User: The target is a SWIM-type domain-containing protein from Euryarchaeota, and the binder is a nanobody.

Target sequence: MKELFDRIRSEDLTAALREEVVRTYRDRGRKALAAVDAGAVRRYLDFFVVSGRTAEYVVEDDFCTCKDFTYRGGCCWHILAVRIALASDCFERREEWYIDHLQGDGITTNNIMNNSE

Starting nanobody: EVQLVESGGGLVQPGGSLTLSCAASGFTVSDYPMAWYRQAPGKKRELVAGIQRRGRTAYMDSVKGRFTISRDNAKNSVYLQMNSLRAEDTAVYYCARLARLIRGPVHVDISWGQGTLVTVSS

What is the site like?

Advisor: It spans target strands at E56 to V58 and I107 to N111, helical residues such as I99, and loops bearing aromatic F47, F63 and W97 and acidic E60, D61 and D62. Every structure and binding outcome here comes from computation, not measurement. The starting nanobody has no reliably predicted position on the target. Numbering is sequential along each chain, with no antibody scheme, and all substitutions are in the binder.

User: What does G104H do in trial 1?

Advisor: G104H reduces predicted binding. It puts a ring on a flexible CDR3 glycine, but neither version docks convincingly, so contacts cannot explain the result. The start remains the running best.

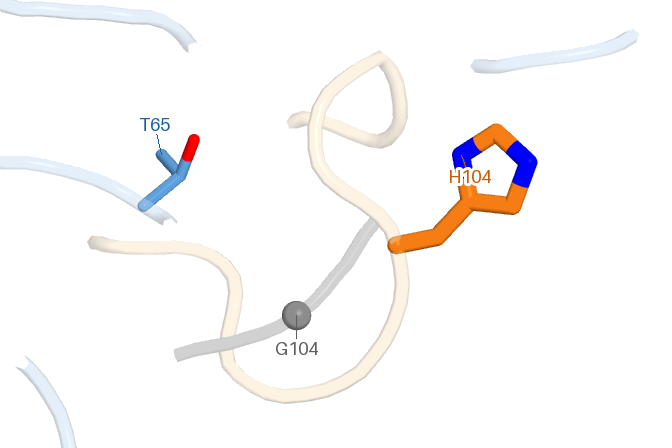
G104H beside target T65, with the old side chain gray, the new one orange and target residues blue. In every panel, a dashed line is a polar contact in that particular model; the description keeps to bonds found in a majority of the models.

User: What about Q52T+R103G+H107K?

Advisor: This combination is predicted to be damaging. It shortens a CDR2 side chain and, in CDR3, removes an arginine and introduces a lysine. The binder's placement stays uncertain, and no single substitution can be blamed.

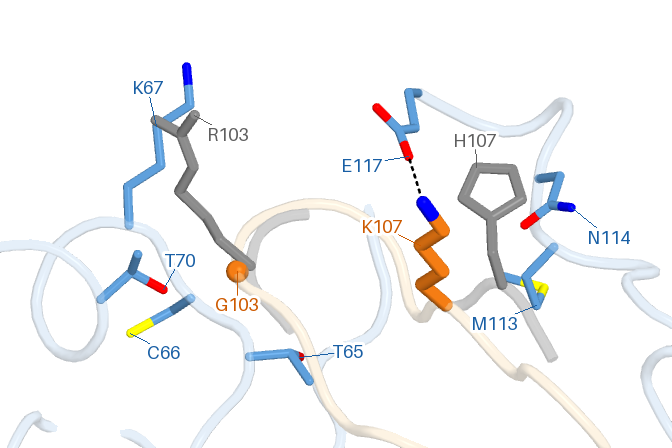
R103G and H107K with target T65, C66, K67, T70 and M113.

User: And R53L+R54Y+I102W?

Advisor: Predicted binding is reduced. CDR2 trades two positive charges for largely hydrophobic side chains, while CDR3 gains a bulky tryptophan. Again there is no dependable interface to interpret.

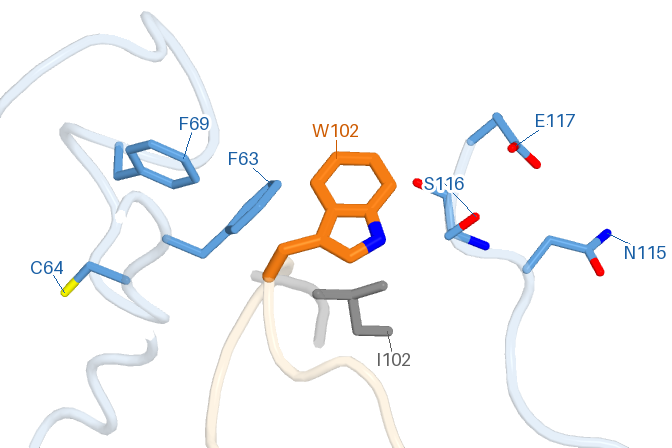
I102W with target F63, C64 and F69.

User: How does R103G fare alone?

Advisor: R103G improves predicted binding and becomes the running best. The nanobody now takes a definite position, with the backbone of G103 in CDR3 hydrogen-bonded to that of target T65. Losing the long side chain may let the loop bend or approach more closely. Since trial 2 also contained R103G, Q52T, H107K or both apparently outweighed its benefit there.

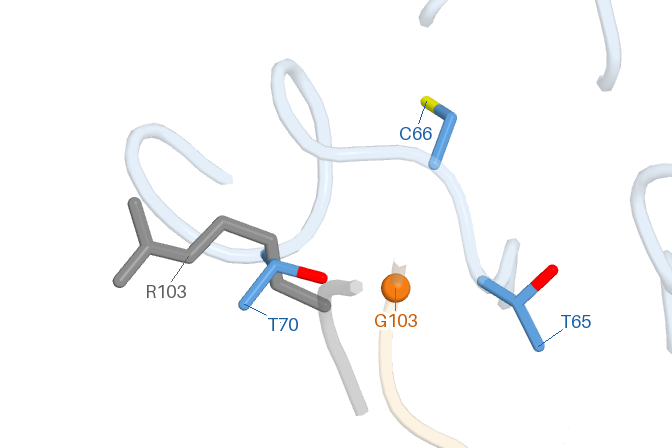
R103G near target T65, C66 and T70, with the old binder laid onto the new pose.

User: With G103 carried forward, what does R53W+H107I do?

Advisor: The pair is predicted to be damaging. In CDR2, R53 forms salt bridges with target E60 and D62; tryptophan lies against target F47, E60 and F63 but offers no charge. In CDR3, H107 hydrogen-bonds to target T108 and the D105 backbone, whereas isoleucine finds no lasting contact. The binder shifts, and its V108 loses backbone bonds to target G106 and T108. Either substitution could be responsible.

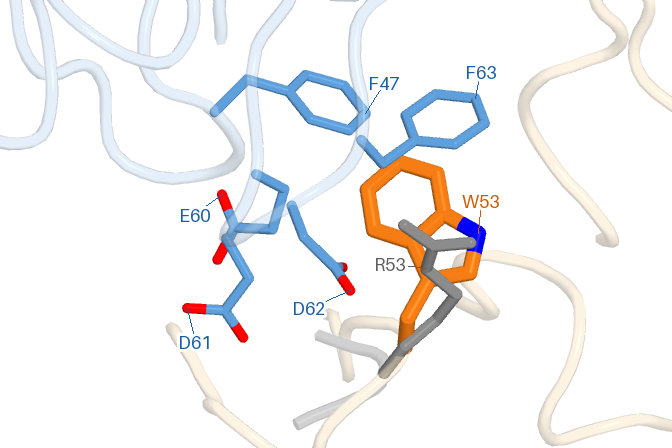
R53W with target F47, E60, D61, D62 and F63.

User: What happens with D31T+V108A?

Advisor: Predicted binding is greatly reduced, and the binder no longer docks reliably. D31 in CDR1 has no persistent target contact, while V108 in CDR3 rests against target I99 and L102. Alanine probably leaves that hydrophobic patch underfilled, although the trial does not separate the substitutions.

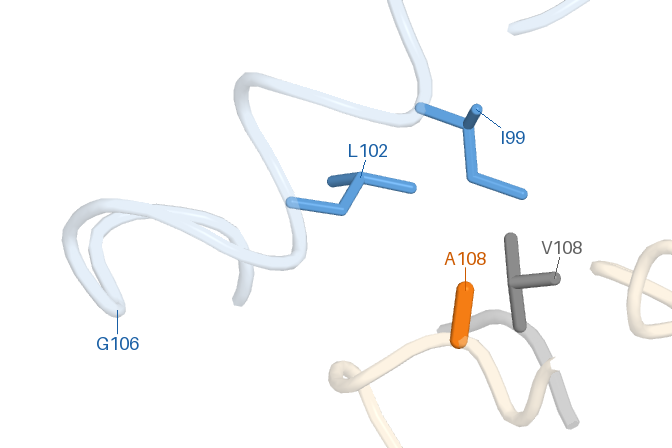
V108A with target I99, L102 and G106.

User: And D31S+L98I?

Advisor: This pair is predicted to be advantageous, and both join G103 in the running best. Binder position 31 still makes no regular contact. In CDR3, L98 only grazes target I99, whereas isoleucine sits against it, and binder Q52 gains contact with target F47. Branching nearer the backbone may suit this spot, but a contribution from S31 cannot be excluded.

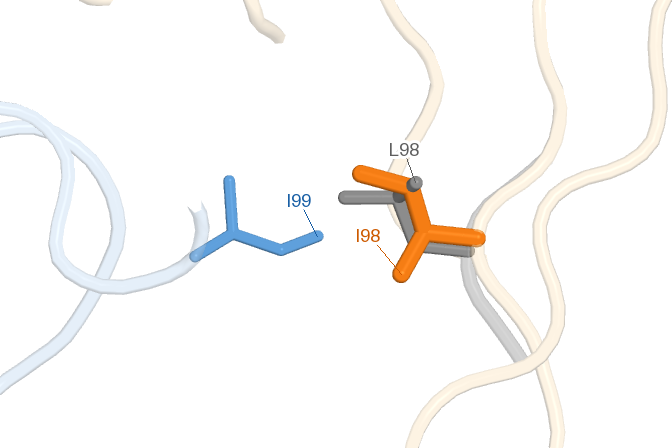
L98I beside target I99.

User: What does I110Y+S111L do?

Advisor: It sharply reduces predicted binding, leaving no trustworthy placement. In CDR3, I110 nestles against target I99 and I107 while its backbone pairs with target T108 and N110, and binder S111 touches target I112. Larger side chains may crowd this strand pairing.

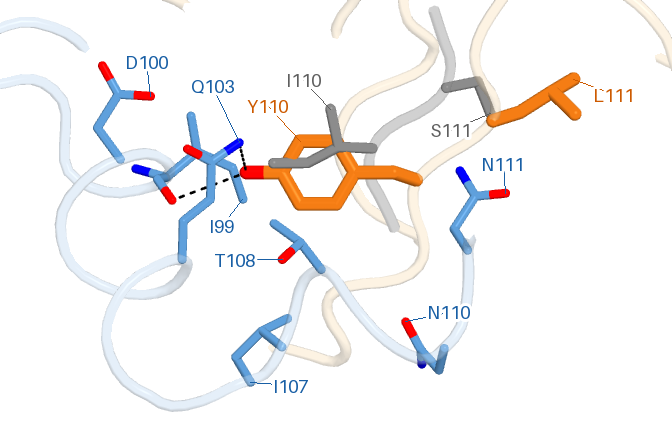
I110Y and S111L with target I99, I107, T108 and N110.

User: How about Q52V+D109L+I110N?

Advisor: These are predicted to be very damaging, and the docking becomes uncertain. Binder Q52 hydrogen-bonds to the target D46 backbone, which valine's side chain cannot do. D109 in CDR3 only brushes the target. Asparagine at binder 110 would bring a polar group to hydrophobic target I99 and I107. The changes at 52 and 110 are thus the likelier causes.

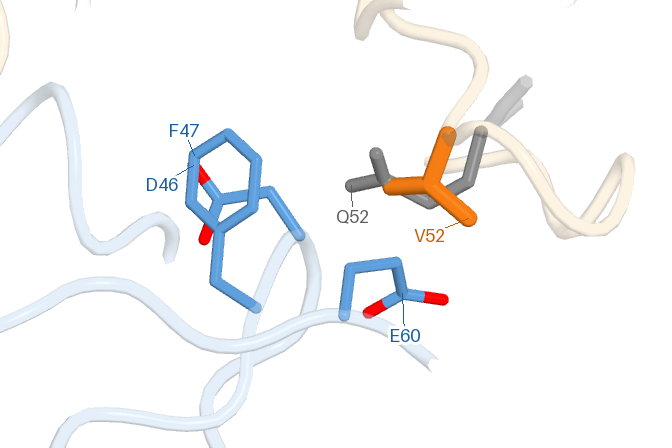
Q52V with target D46, F47 and E60.

User: What comes of Q52E+V108L?

Advisor: Predicted binding is much reduced. Binder E52 loses glutamine's bond to the target D46 backbone and sets a negative charge near target E60. Binder L108 keeps its backbone pairing but exchanges contact with target I107 for F47, and binder I98 leaves target I99. New salt bridges from binder R53 and R100 do not compensate. Repulsion is a plausible cause, as is disturbed packing.

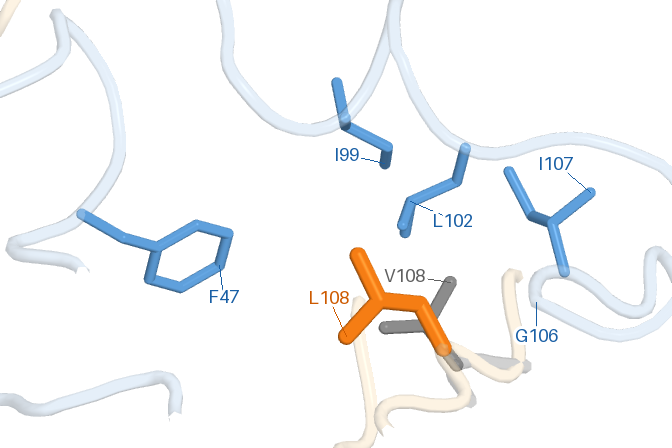
V108L with target F47, I99, L102, G106 and I107.

User: And G50V+R56Y+H107S?

Advisor: The set is predicted to be damaging. In CDR2, V50 meets target W97 more fully than glycine does, and Y56 engages target R43 but gives up arginine's hydrogen bonds to the target backbone at L45 and D46. Binder S107 touches target G106 without histidine's hydrogen bonds, and framework W112 loses its backbone bond to target N110. Those losses may outweigh the new contacts.

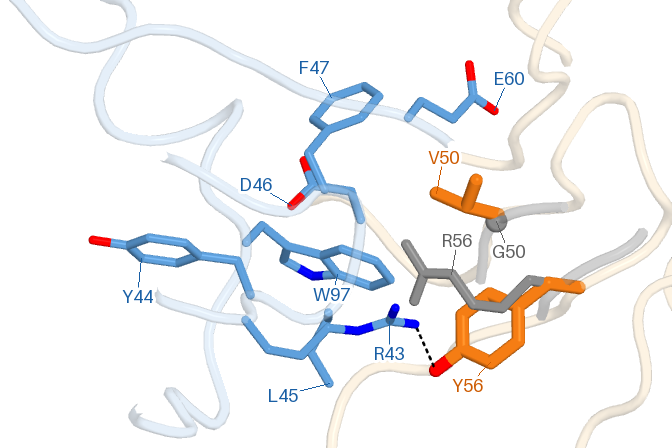
R56Y and G50V with target R43, L45, D46 and W97.

User: What about R54S+H107P?

Advisor: Predicted binding is strongly reduced, with no settled placement. Serine cannot keep the salt bridge between binder R54 and target D62. Proline lacks histidine's hydrogen-bonding groups and constrains the backbone next to the strand pairing. Either change, or both, could matter.

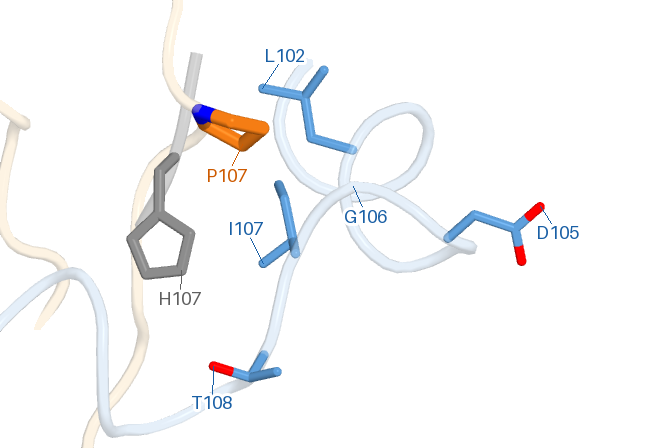
H107P with target L102, D105, G106, I107 and T108.

User: How does L101I+I110T fare?

Advisor: It is predicted to be highly damaging, and the model cannot place the binder with confidence. L101 in CDR3 lies against target F47 and F63, where isoleucine's different shape may fit poorly. Threonine at binder 110 keeps the branching but offers target I99 and I107 less hydrophobic surface.

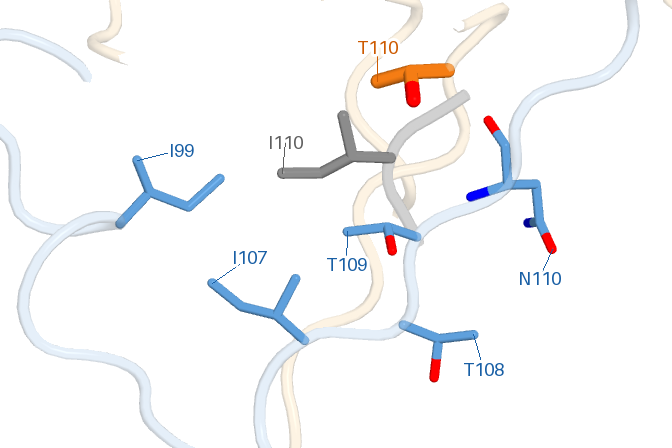
I110T with target I99, I107, T108 and N110, the variant laid onto the earlier design's pose.

User: What does R54W do by itself?

Advisor: R54W greatly reduces predicted binding, and a clear docking is lost. Binder R54 lies along target D61 and pairs its charge with target D62. This isolated substitution shows that the position matters in the predictions, probably because the acidic loop suits a flexible, positive side chain better than a bulky neutral ring.

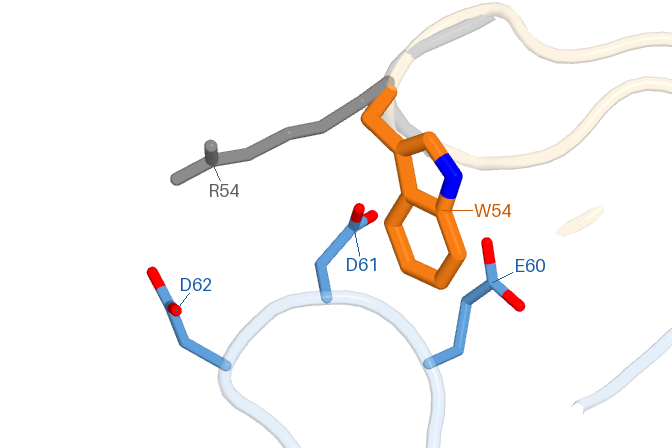
R54W with target E60, D61 and D62, the variant laid onto the earlier design's pose.

User: And V106F+H107L?

Advisor: This pair is predicted to be severely damaging. V106 in CDR3 touches target V58 and L102, while phenylalanine keeps only L102. Binder L107 holds none of histidine's contacts. The nanobody moves, and its V108 and I110 part from target I107. Lost hydrogen bonds at binder 107 would fit earlier trials, though the ring at 106 may also contribute.

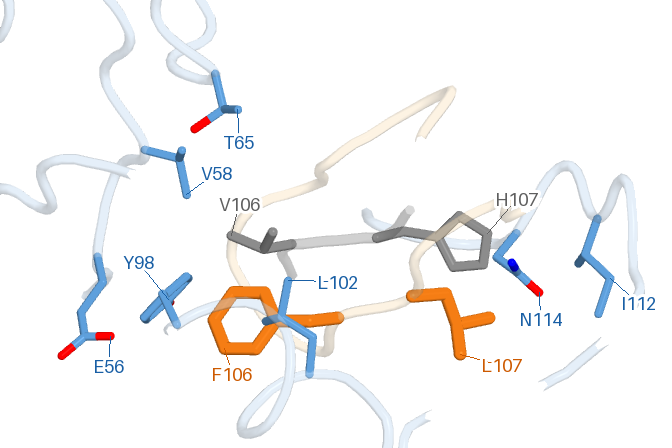
V106F and H107L with target E56, V58, T65, Y98 and L102.

User: What happens with G50D+R100F+V106M?

Advisor: Predicted binding is improved, and all three enter the running best. In CDR3, R100 has no stable contact, whereas phenylalanine settles among target F47, V58, T65 and L102. Binder M106 keeps target V58 and reaches Y57 in place of L102. Binder D50 meets target D46 and W97, where glycine only skims W97. Binder I102 also gains contact with target F63 and T65, and G103's backbone bond to T65, which comes and goes between models, is present. Filling a largely hydrophobic patch with F100 is a reasonable explanation, but no variant isolates it.

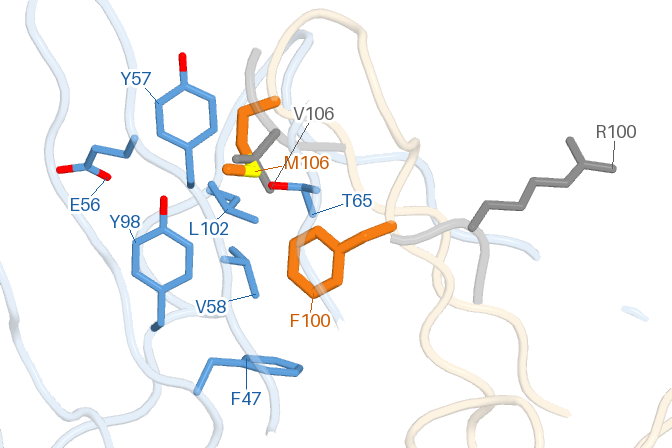
V106M and R100F with target F47, Y57, V58, T65 and L102.

User: Which design ranks highest overall?

Advisor: The one carrying D31S+G50D+L98I+R100F+R103G+V106M. Its predicted binding is greatly improved over the start, and its interface is modelled with confidence.

Final sequence: EVQLVESGGGLVQPGGSLTLSCAASGFTVSSYPMAWYRQAPGKKRELVADIQRRGRTAYMDSVKGRFTISRDNAKNSVYLQMNSLRAEDTAVYYCARIAFLIGGPMHVDISWGQGTLVTVSS

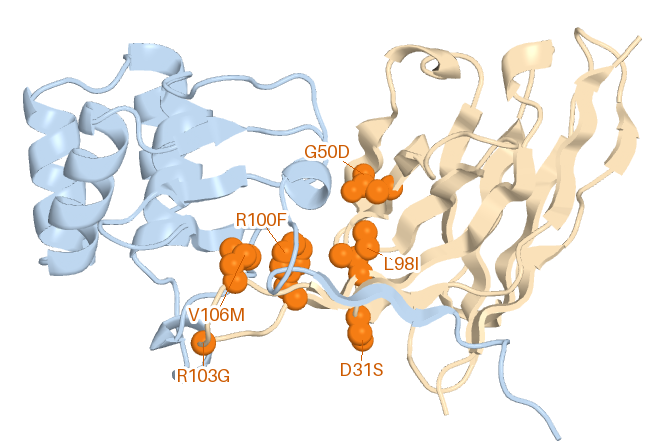
The whole final complex, with the target pale blue, the binder pale orange and side chains that differ from the start as orange spheres.

User: What does this target want from a binder?

Advisor: The predictions favor backbone pairing with target G106 to I112, carried by binder V108, I110 and W112. Medium-sized, branched hydrophobic side chains at binder 98, 108 and 110 cover target I99 and its surroundings, while binder H107 adds hydrogen bonds. Elsewhere in CDR3, they favor glycine over arginine at 103 and, as part of a combination, F100 and M106 around target V58.

In CDR2, they favor arginines at 53 and 54 facing the target's acidic loop, and a neutral hydrogen-bonding glutamine at 52. Binder L47, D50 and A58 surround target W97.

They argue against removing those positive charges, placing an acid at binder 52, resizing V108, or making I110 bulkier or polar. Every variant replacing H107 also ranks lower. Of these warnings, only R54W rests on a lone substitution; the rest are inferred from combinations.